# Nanobody edits against a HIRAN domain-containing protein

The target was a HIRAN domain-containing protein from Flavobacteriaceae.

Target sequence: MQRDYFLRFNIAGFSYYEGAIAFKKLQIGKKLNLKPEPKNVHDKHAVEIYFKTLKLGYIPRQDSRKIALLLKYGFDKFQARIQCINPEAHPEAQIEVILYLVEKKAV

Starting nanobody, numbered sequentially along the chain: QWQLVESGGGLVQAGGSLRLSCTASGRLSEILVFGWYRQTAGNEREWVAYINGKGYTLYADSVKGRFTISRDNAKNTVYLQMNSLKPEDTAVYYCAAHYPDESLKSVHDVSESWGQGTPVTVSS

The two are predicted to dock like this:
Amino acid sequence: MQRDYFLRFNIAGFSYYEGAIAFKKLQIGKKLNLKPEPKNVHDKHAVEIYFKTLKLGYIPRQDSRKIALLLKYGFDKFQARIQCINPEAHPEAQIEVILYLVEKKAV
Amino acid sequence: QWQLVESGGGLVQAGGSLRLSCTASGRLSEILVFGWYRQTAGNEREWVAYINGKGYTLYADSVKGRFTISRDNAKNTVYLQMNSLKPEDTAVYYCAAHYPDESLKSVHDVSESWGQGTPVTVSS
Repeated sequence: MQRDYFLRFNIAGFSYYEGAIAFKKLQIGKKLNLKPEPKNVHDKHAVEIYFKTLKLGYIPRQDSRKIALLLKYGFDKFQARIQCINPEAHPEAQIEVILYLVEKKAV
Repeated sequence: QWQLVESGGGLVQAGGSLRLSCTASGRLSEILVFGWYRQTAGNEREWVAYINGKGYTLYADSVKGRFTISRDNAKNTVYLQMNSLKPEDTAVYYCAAHYPDESLKSVHDVSESWGQGTPVTVSS
């Protein structure tokens, strides 16, 4: 499958949600799911990040708007995966996500 | 907004134990995460452990199995129980509180408050 690098970022708010429960299951290359939160009263461009049913946090504000807008207008070629796991780092730097563009809808 | 005071540091022999405390002024209802960090001279501050509002804990690999973080909301206090101490654990230990930016009520932006630190020395 051909895929192109698009963006990379650390998960914002990772320590606030279910990241600690998920942590032992997180591995480099594992798929993550993006969920736009357009009814978020504080940021209509907020995008949640999930591992299976576990909420890990958000796309950082500096990257969130462009991704949320693309998803809003039907773009479906994103594939998010864990790029780095840094268990010794500050919690806001522990999980790095890579976002790929793929030729077909990501699974 | 949050004032944090660490205590419990000191000198201990390798293999010994210490319990650090971090007492917060103010209410804990909005603090989402407490963390412990440590710093040696000439190095960057490194993360040690955190505990969130649901009680979930995570530890750096270097301390896993030896250190335990806990919180007591009634006392506005977070603890770090340090067992099986090694000379490599010698550092100034800092408590930090992590909370959402009050103006956004979102976790895109995270604010931190820090204590002044409590020194721990582990002799061989």

All structures and outcomes described here were predicted by a model, and none was measured in an experiment.

## Step 1: K105Y

K105Y, in CDR3, was predicted to be tolerated, coming out about level with the starting design, which remained the reference. Lys105 had rested against target His42, whereas the tyrosine found no lasting partner. Nearby, binder His108 picked up a contact with target Pro60. The His42 contact therefore seemed dispensable in this pose.

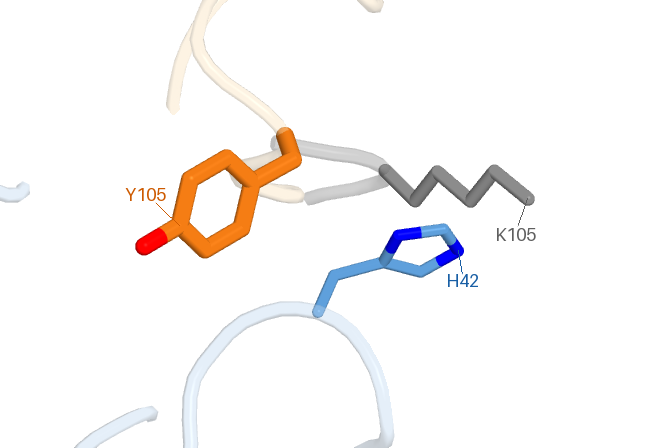
K105Y near target His42, with the old binder laid onto the new pose, the old side chain in gray, the new one in orange and the target in blue. Here and below, any dashes link polar atoms that lie close in one sampled model; the description keeps to bonds found in a majority of the models.

## Step 2: H98S

With H98S, in CDR3, the modelled interaction got much weaker. His98 had only grazed target Tyr16 and His90, yet with serine there the model could not place the binder reliably. Such light contacts did not explain the loss, though the ring may have helped to support the loop.

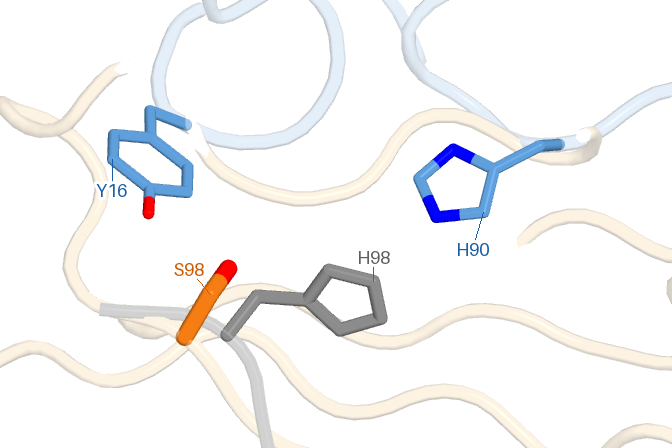
H98S laid onto the earlier pose, with target Tyr16 and His90.

## Step 3: Y56R

The CDR2 edit Y56R was predicted to be severely damaging. Tyr56 had lain against target Ile21, and the arginine variant had no dependable binding pose. An aromatic face probably suited that aliphatic side chain better than a flexible, charged group did.

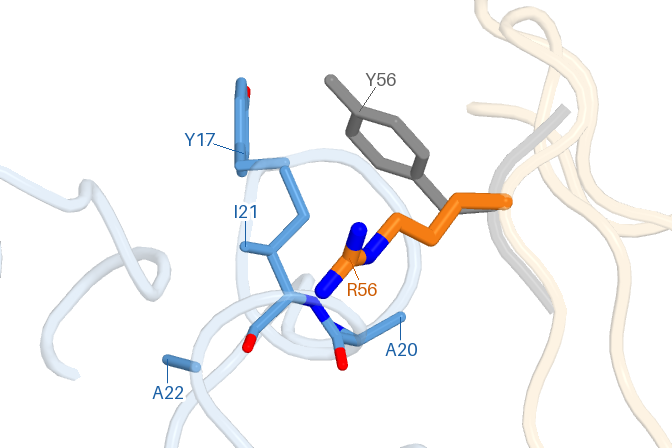
Y56R superposed on the earlier pose, beside target Tyr17, Ala20, Ile21 and Ala22.

## Step 4: H108D

H108D made the nanobody far less likely to bind, by the model. His108, in CDR3, had hydrogen-bonded to target Asp43 and the Ile59 backbone while nestling against Ala46, Tyr58 and Arg61. No convincing complex emerged with aspartate, which plausibly lacked the ring's packing surface and brought a negative charge too near Asp43.

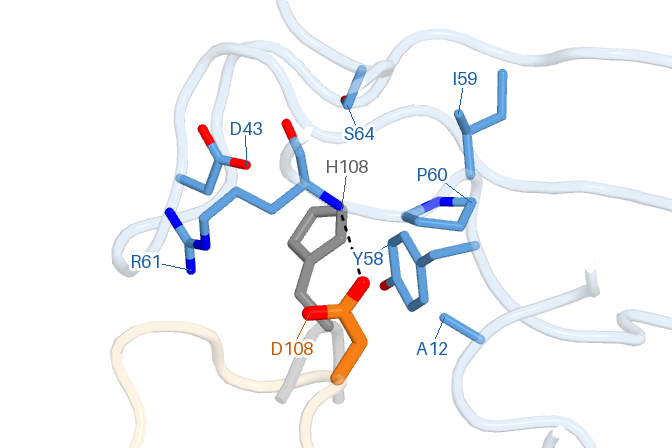
H108D among target residues including Asp43, Tyr58, Ile59 and Arg61.

## Step 5: K54R

K54R, in CDR2, was far inferior to the reference by the score. Lys54 had made no persistent contact with the target, and arginine preserved its charge, yet the binder's placement became uncertain. The contacts offered no explanation.

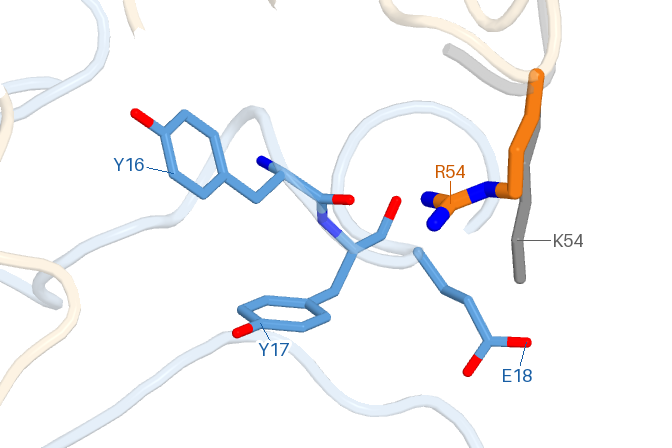
K54R laid onto the earlier pose, near target Tyr16, Tyr17 and Glu18.

## Step 6: E112D

The modelled interaction weakened sharply with E112D. Glu112, in CDR3, had formed a hydrogen bond with target His90, and the variant did not settle into a reliable pose. Aspartate carries the same charge on a chain one carbon shorter, so it may have been unable to reach the histidine.

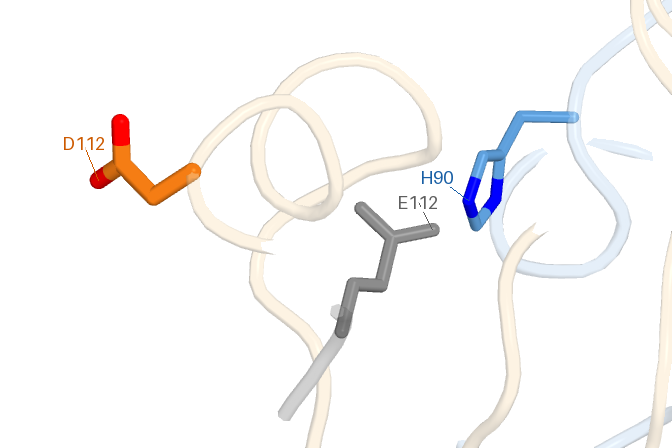
E112D superposed on the earlier pose, with target His90.

## Step 7: P100F

P100F, in CDR3, was predicted to be advantageous, and the variant became the reference. Pro100 had lacked a steady partner, whereas the phenylalanine lay against target Ala12, Gly13, Tyr16, Tyr17 and Tyr58. This patch of small residues and tyrosines offered a plausible seat for an aromatic ring.

The binder also moved. Its Tyr37 met target Pro91, Trp47 made a backbone-to-backbone hydrogen bond with target Glu88, and His98 hydrogen-bonded to target Ser15. In exchange, Leu32 and Val33 left target Tyr16, and Tyr37 lost its hydrogen bond to target His90. The gain could have come from the ring, the new pose or both.

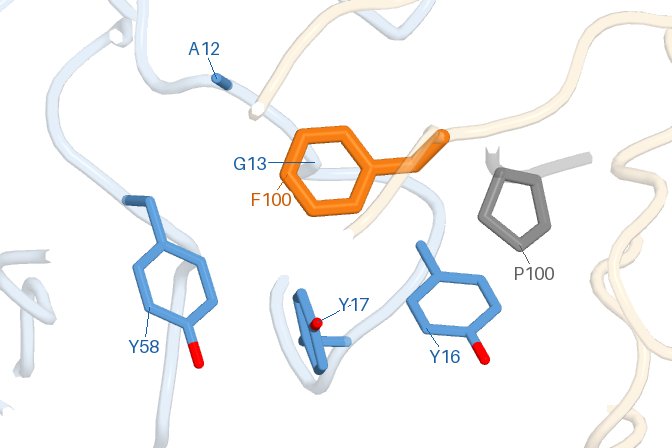
P100F with target Ala12, Gly13, Tyr16, Tyr17 and Tyr58.

## Step 8: Y50K

Adding Y50K to the P100F reference left the design much less likely to bind, by the model. Tyr50, in CDR2, had touched target Ser15, Ala20 and Pro91, bridging two separate stretches of the chain. The lysine variant could not be positioned with confidence. Replacing a broad ring with a charge probably suited this uncharged surface poorly.

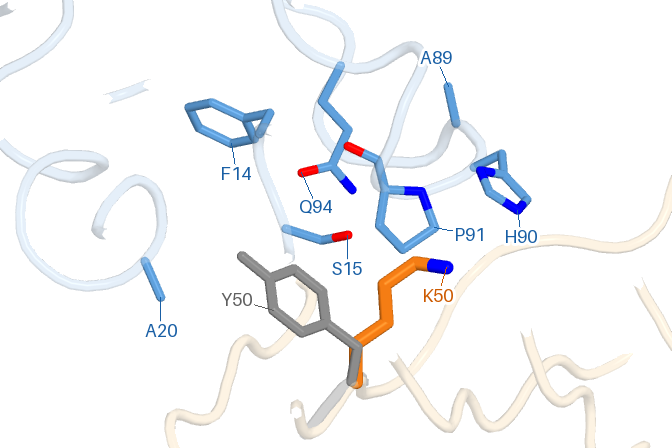
Y50K laid onto the earlier pose, with target residues including Ser15, Ala20 and Pro91.

## Step 9: L58R

L58R, in CDR2, was superior by the score and was carried forward, making L58R/P100F the reference. Arginine kept the leucine's contacts with target Ala20 and Phe23 and added a hydrogen bond to target Gln94. Its aliphatic stem apparently stood in for leucine while its tip reached a polar partner. The design improved even though binder Tyr50 parted from target Ala20, and binder Tyr56 from target Tyr17.

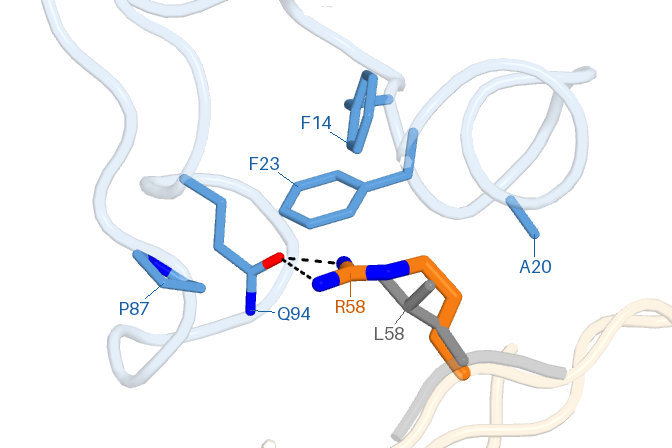
L58R with target Phe14, Ala20, Phe23, Pro87 and Gln94.

## Step 10: K54R

On the L58R/P100F background, K54R left the modelled interaction essentially unchanged and was not kept. Arg54 leaned on target Tyr17, where the lysine had had no regular contact, but this brought no evident benefit. The contrast with step 5 suggested that the effect of this edit depended on the rest of the binder.

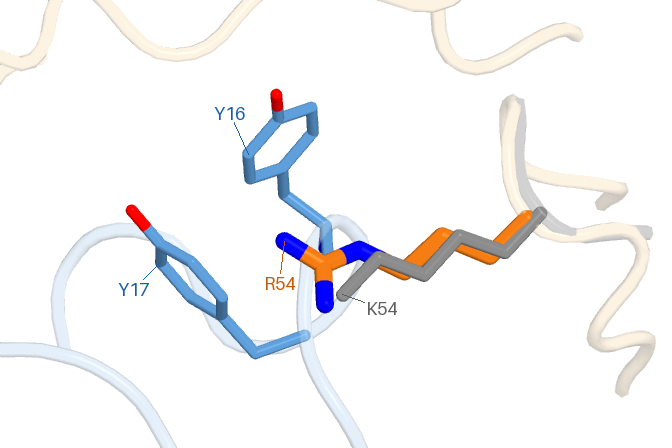
K54R beside target Tyr16 and Tyr17.

## Step 11: R58H

R58H weakened the modelled interaction, so arginine stayed. Histidine still touched target Ala20 and Phe23, and binder Tyr50 regained its contact with Ala20, but the hydrogen bond to target Gln94 was gone. Leucine and histidine both supplied the packing without that bond and both fell behind arginine, which pointed to the reach to Gln94 as its advantage.

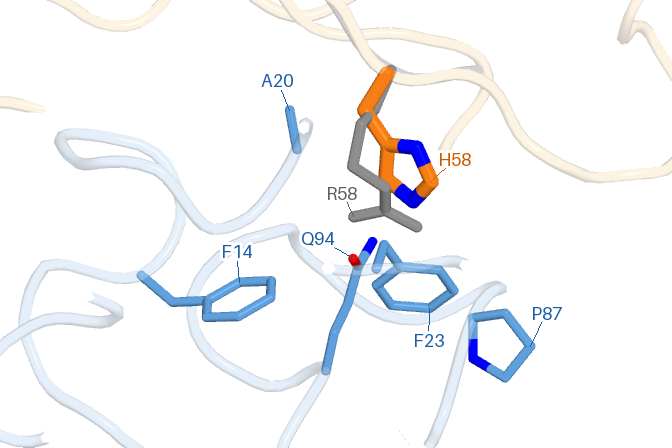
R58H with target residues including Ala20, Phe23 and Gln94.

## Step 12: L28I

The CDR1 edit L28I made the design more likely to bind, by the model, and L28I/L58R/P100F became the reference. Neither leucine nor isoleucine engaged the target steadily, so the effect was presumably indirect, perhaps through the shape of CDR1.

The pose changed, bringing binder Leu32 and His98 against target Tyr16 and restoring the hydrogen bond from Tyr37 to target His90. Binder Val33 and His98 lost their contacts with target Ser15, and Trp47 left target Pro87. In this arrangement Phe100 no longer had a steady partner.

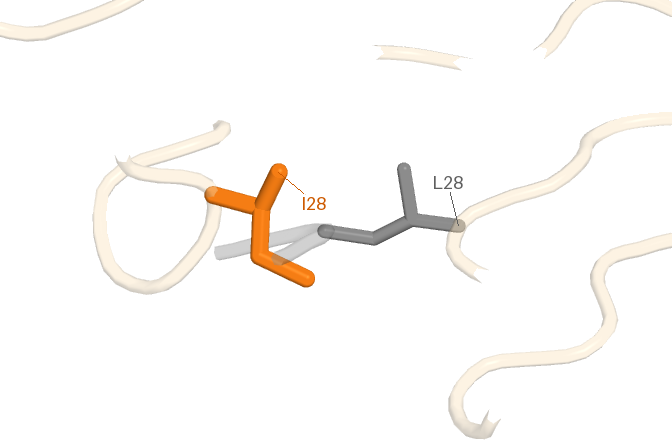
L28I with the old binder laid onto the new pose and no target residue close enough to draw.

## Step 13: K105Y

On the L28I/L58R/P100F background, K105Y was predicted to be highly damaging. Lys105 had only brushed target His42, while the tyrosine hydrogen-bonded to the backbone of target Asp43 and pressed against Asp43, Ala46, Tyr58, Pro60 and Arg61.

The binder shifted as well, regaining contacts with target Ser15 and Pro87. However, Leu32 and His98 came off target Tyr16, and Tyr37 lost its bond to target His90. This reversal of contacts gained in step 12 may explain why an edit tolerated in the starting design was costly here, despite the tyrosine's new partners.

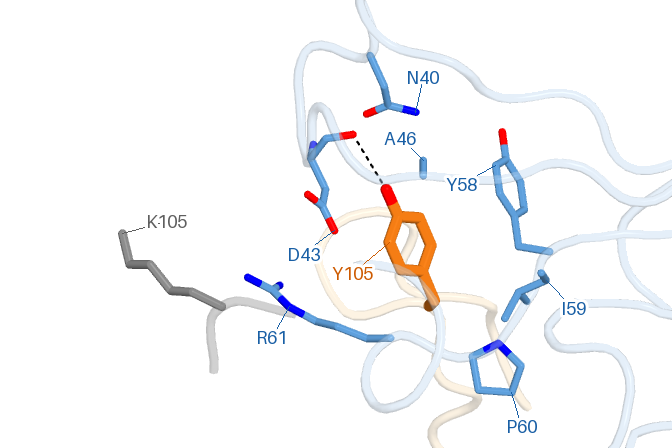
K105Y with the old binder laid onto the new pose, near target Asp43, Ala46, Tyr58, Pro60 and Arg61.

## Step 14: L32F

L32F, in CDR1, was inferior by the score. Leu32 had sat against target Tyr16, but the phenylalanine held no stable contact and the pose moved. Binder Tyr37 lost its hydrogen bond to target His90, and Asp61 its backbone hydrogen bond to target Glu88. Binder Glu46 replaced Asp61 as the like charge near Glu88. The larger ring probably did not fit where leucine had, and renewed contacts with target Ser15 and Pro87 did not compensate.

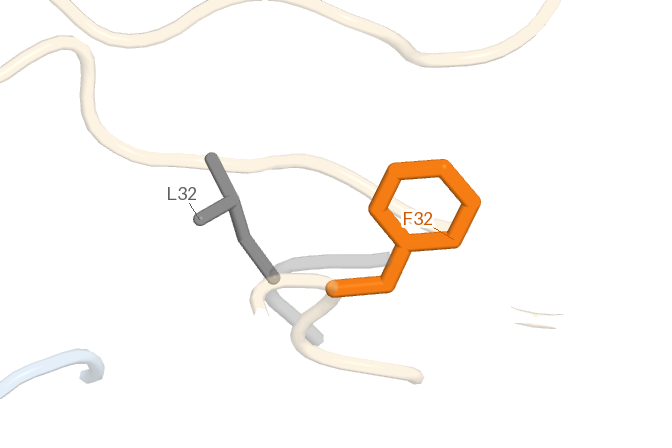
L32F with the old binder superposed on the new pose and no target residue within drawing range.

## Step 15: H98A

With H98A, the modelled interaction became far weaker. Alanine lost the histidine's contact with target Tyr16, and the binder repositioned. Phe100 returned to target Ala12, Gly13 and Tyr16, but Val107 left target Tyr58, and His108 left target Pro60 and Arg61. Both serine and alanine had now fared badly at position 98, consistent with the histidine helping to organize CDR3.

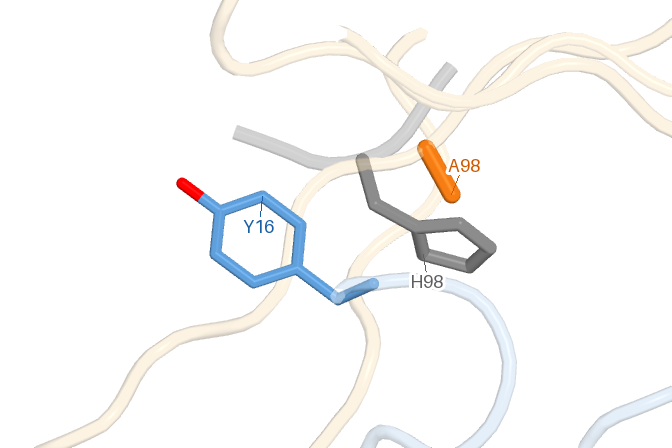
H98A beside target Tyr16.

## Step 16: F100L

F100L left the nanobody less likely to bind, by the model. Neither side chain held a steady contact with the target on this background, while binder Val33 gained target Ser15 and Trp47 gained target Pro87. These contacts did not account for the decline, and an influence of phenylalanine on loop shape remained a possibility.

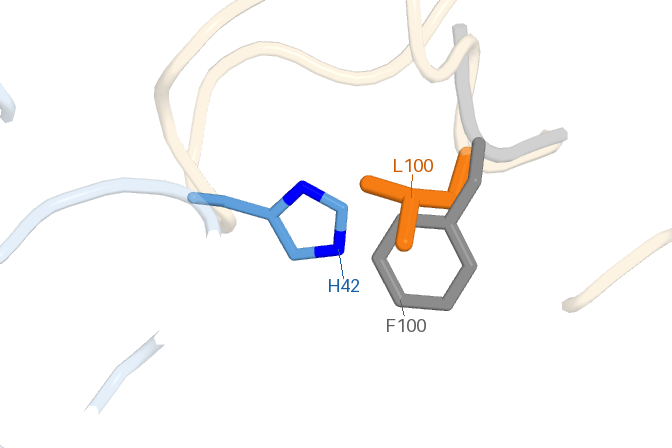
F100L with target His42.

## Step 17: V107T

V107T, in CDR3, was predicted to be damaging. Valine had rested on target Tyr58, whereas threonine hydrogen-bonded to target Asn40 and touched His42. Binder His108 took up a contact with Tyr58, and contacts with target Ser15 and Pro87 returned. Because valine and threonine are similar in size, the result suggested that nonpolar packing on Tyr58 was worth more than the new hydrogen bond.

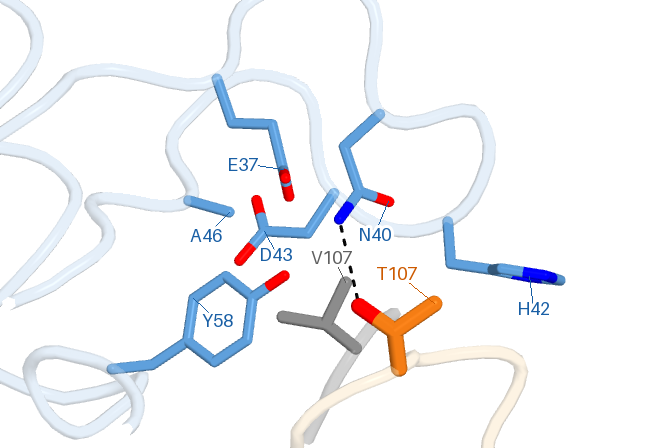
V107T among target residues including Asn40, His42 and Tyr58.

## Step 18: S106Y

S106Y, in CDR3, was greatly inferior by the score. Serine had hydrogen-bonded to target Arg61, while tyrosine lay against Arg61 and Asp43 without that bond. New contacts elsewhere, from Trp47 to target Pro87, Tyr50 to target Ala20 and Phe100 to target His42, did not rescue it. A short side chain seemed better able to position a hydroxyl beside the arginine.

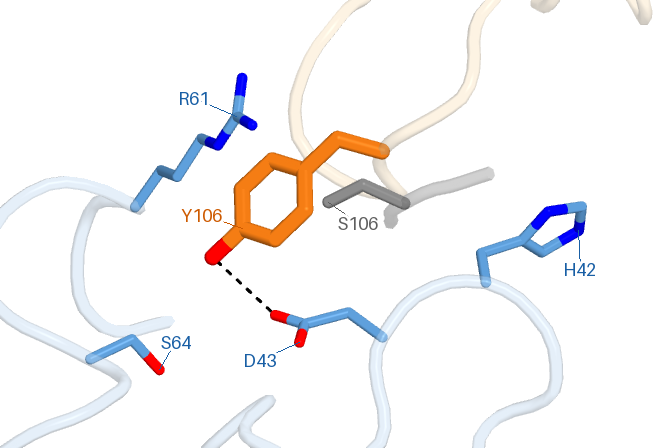
S106Y with target His42, Asp43, Arg61 and Ser64.

## The final design

The best design was L28I/L58R/P100F. It was far superior to the starting nanobody by the score, and its interface was predicted with confidence.

Final sequence: QWQLVESGGGLVQAGGSLRLSCTASGRISEILVFGWYRQTAGNEREWVAYINGKGYTRYADSVKGRFTISRDNAKNTVYLQMNSLKPEDTAVYYCAAHYFDESLKSVHDVSESWGQGTPVTVSS

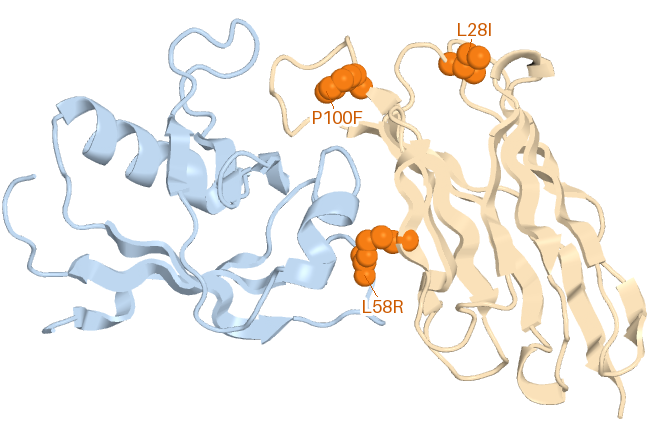
The whole final complex, with the target in pale blue, the binder in pale orange and the side chains of L28I/L58R/P100F as orange spheres.

## What the target wanted from a binder

The predictions favored nonpolar and ring-bearing side chains around target Tyr16, supplied by binder Leu32, Val33, His98 and Val110, with Asn52 hydrogen-bonding to the neighboring target backbone. The binder's aromatic Tyr37, Trp47 and Tyr50 gathered around target Pro91, and Tyr37 also bonded to target His90. Tyr56 covered target Ile21. Position 58 did best with arginine, long enough to lie on target Ala20 and Phe23 and still reach Gln94.

In CDR3, the model favored a small hydrogen-bonding residue at 106 and a nonpolar one at 107, facing target Arg61 and Tyr58 respectively. His108 bonded to the backbone of target Ile59, and Asp109, which was never edited, formed a salt bridge with target Arg61. Ile28 in CDR1 and Phe100 in CDR3 were preferred despite having no steady contact in the final complex, presumably for indirect reasons.

The predictions argued against positive charges in place of the tyrosines at 50 and 56, an acid at 108, small residues at 98 and, in the starting design, a shorter acid at 112. Bulky aromatics at 32, 105 and 106 were also disfavored on the final background. Added contacts alone were a poor guide, especially when they displaced existing ones with target Tyr16, Arg61 or His90.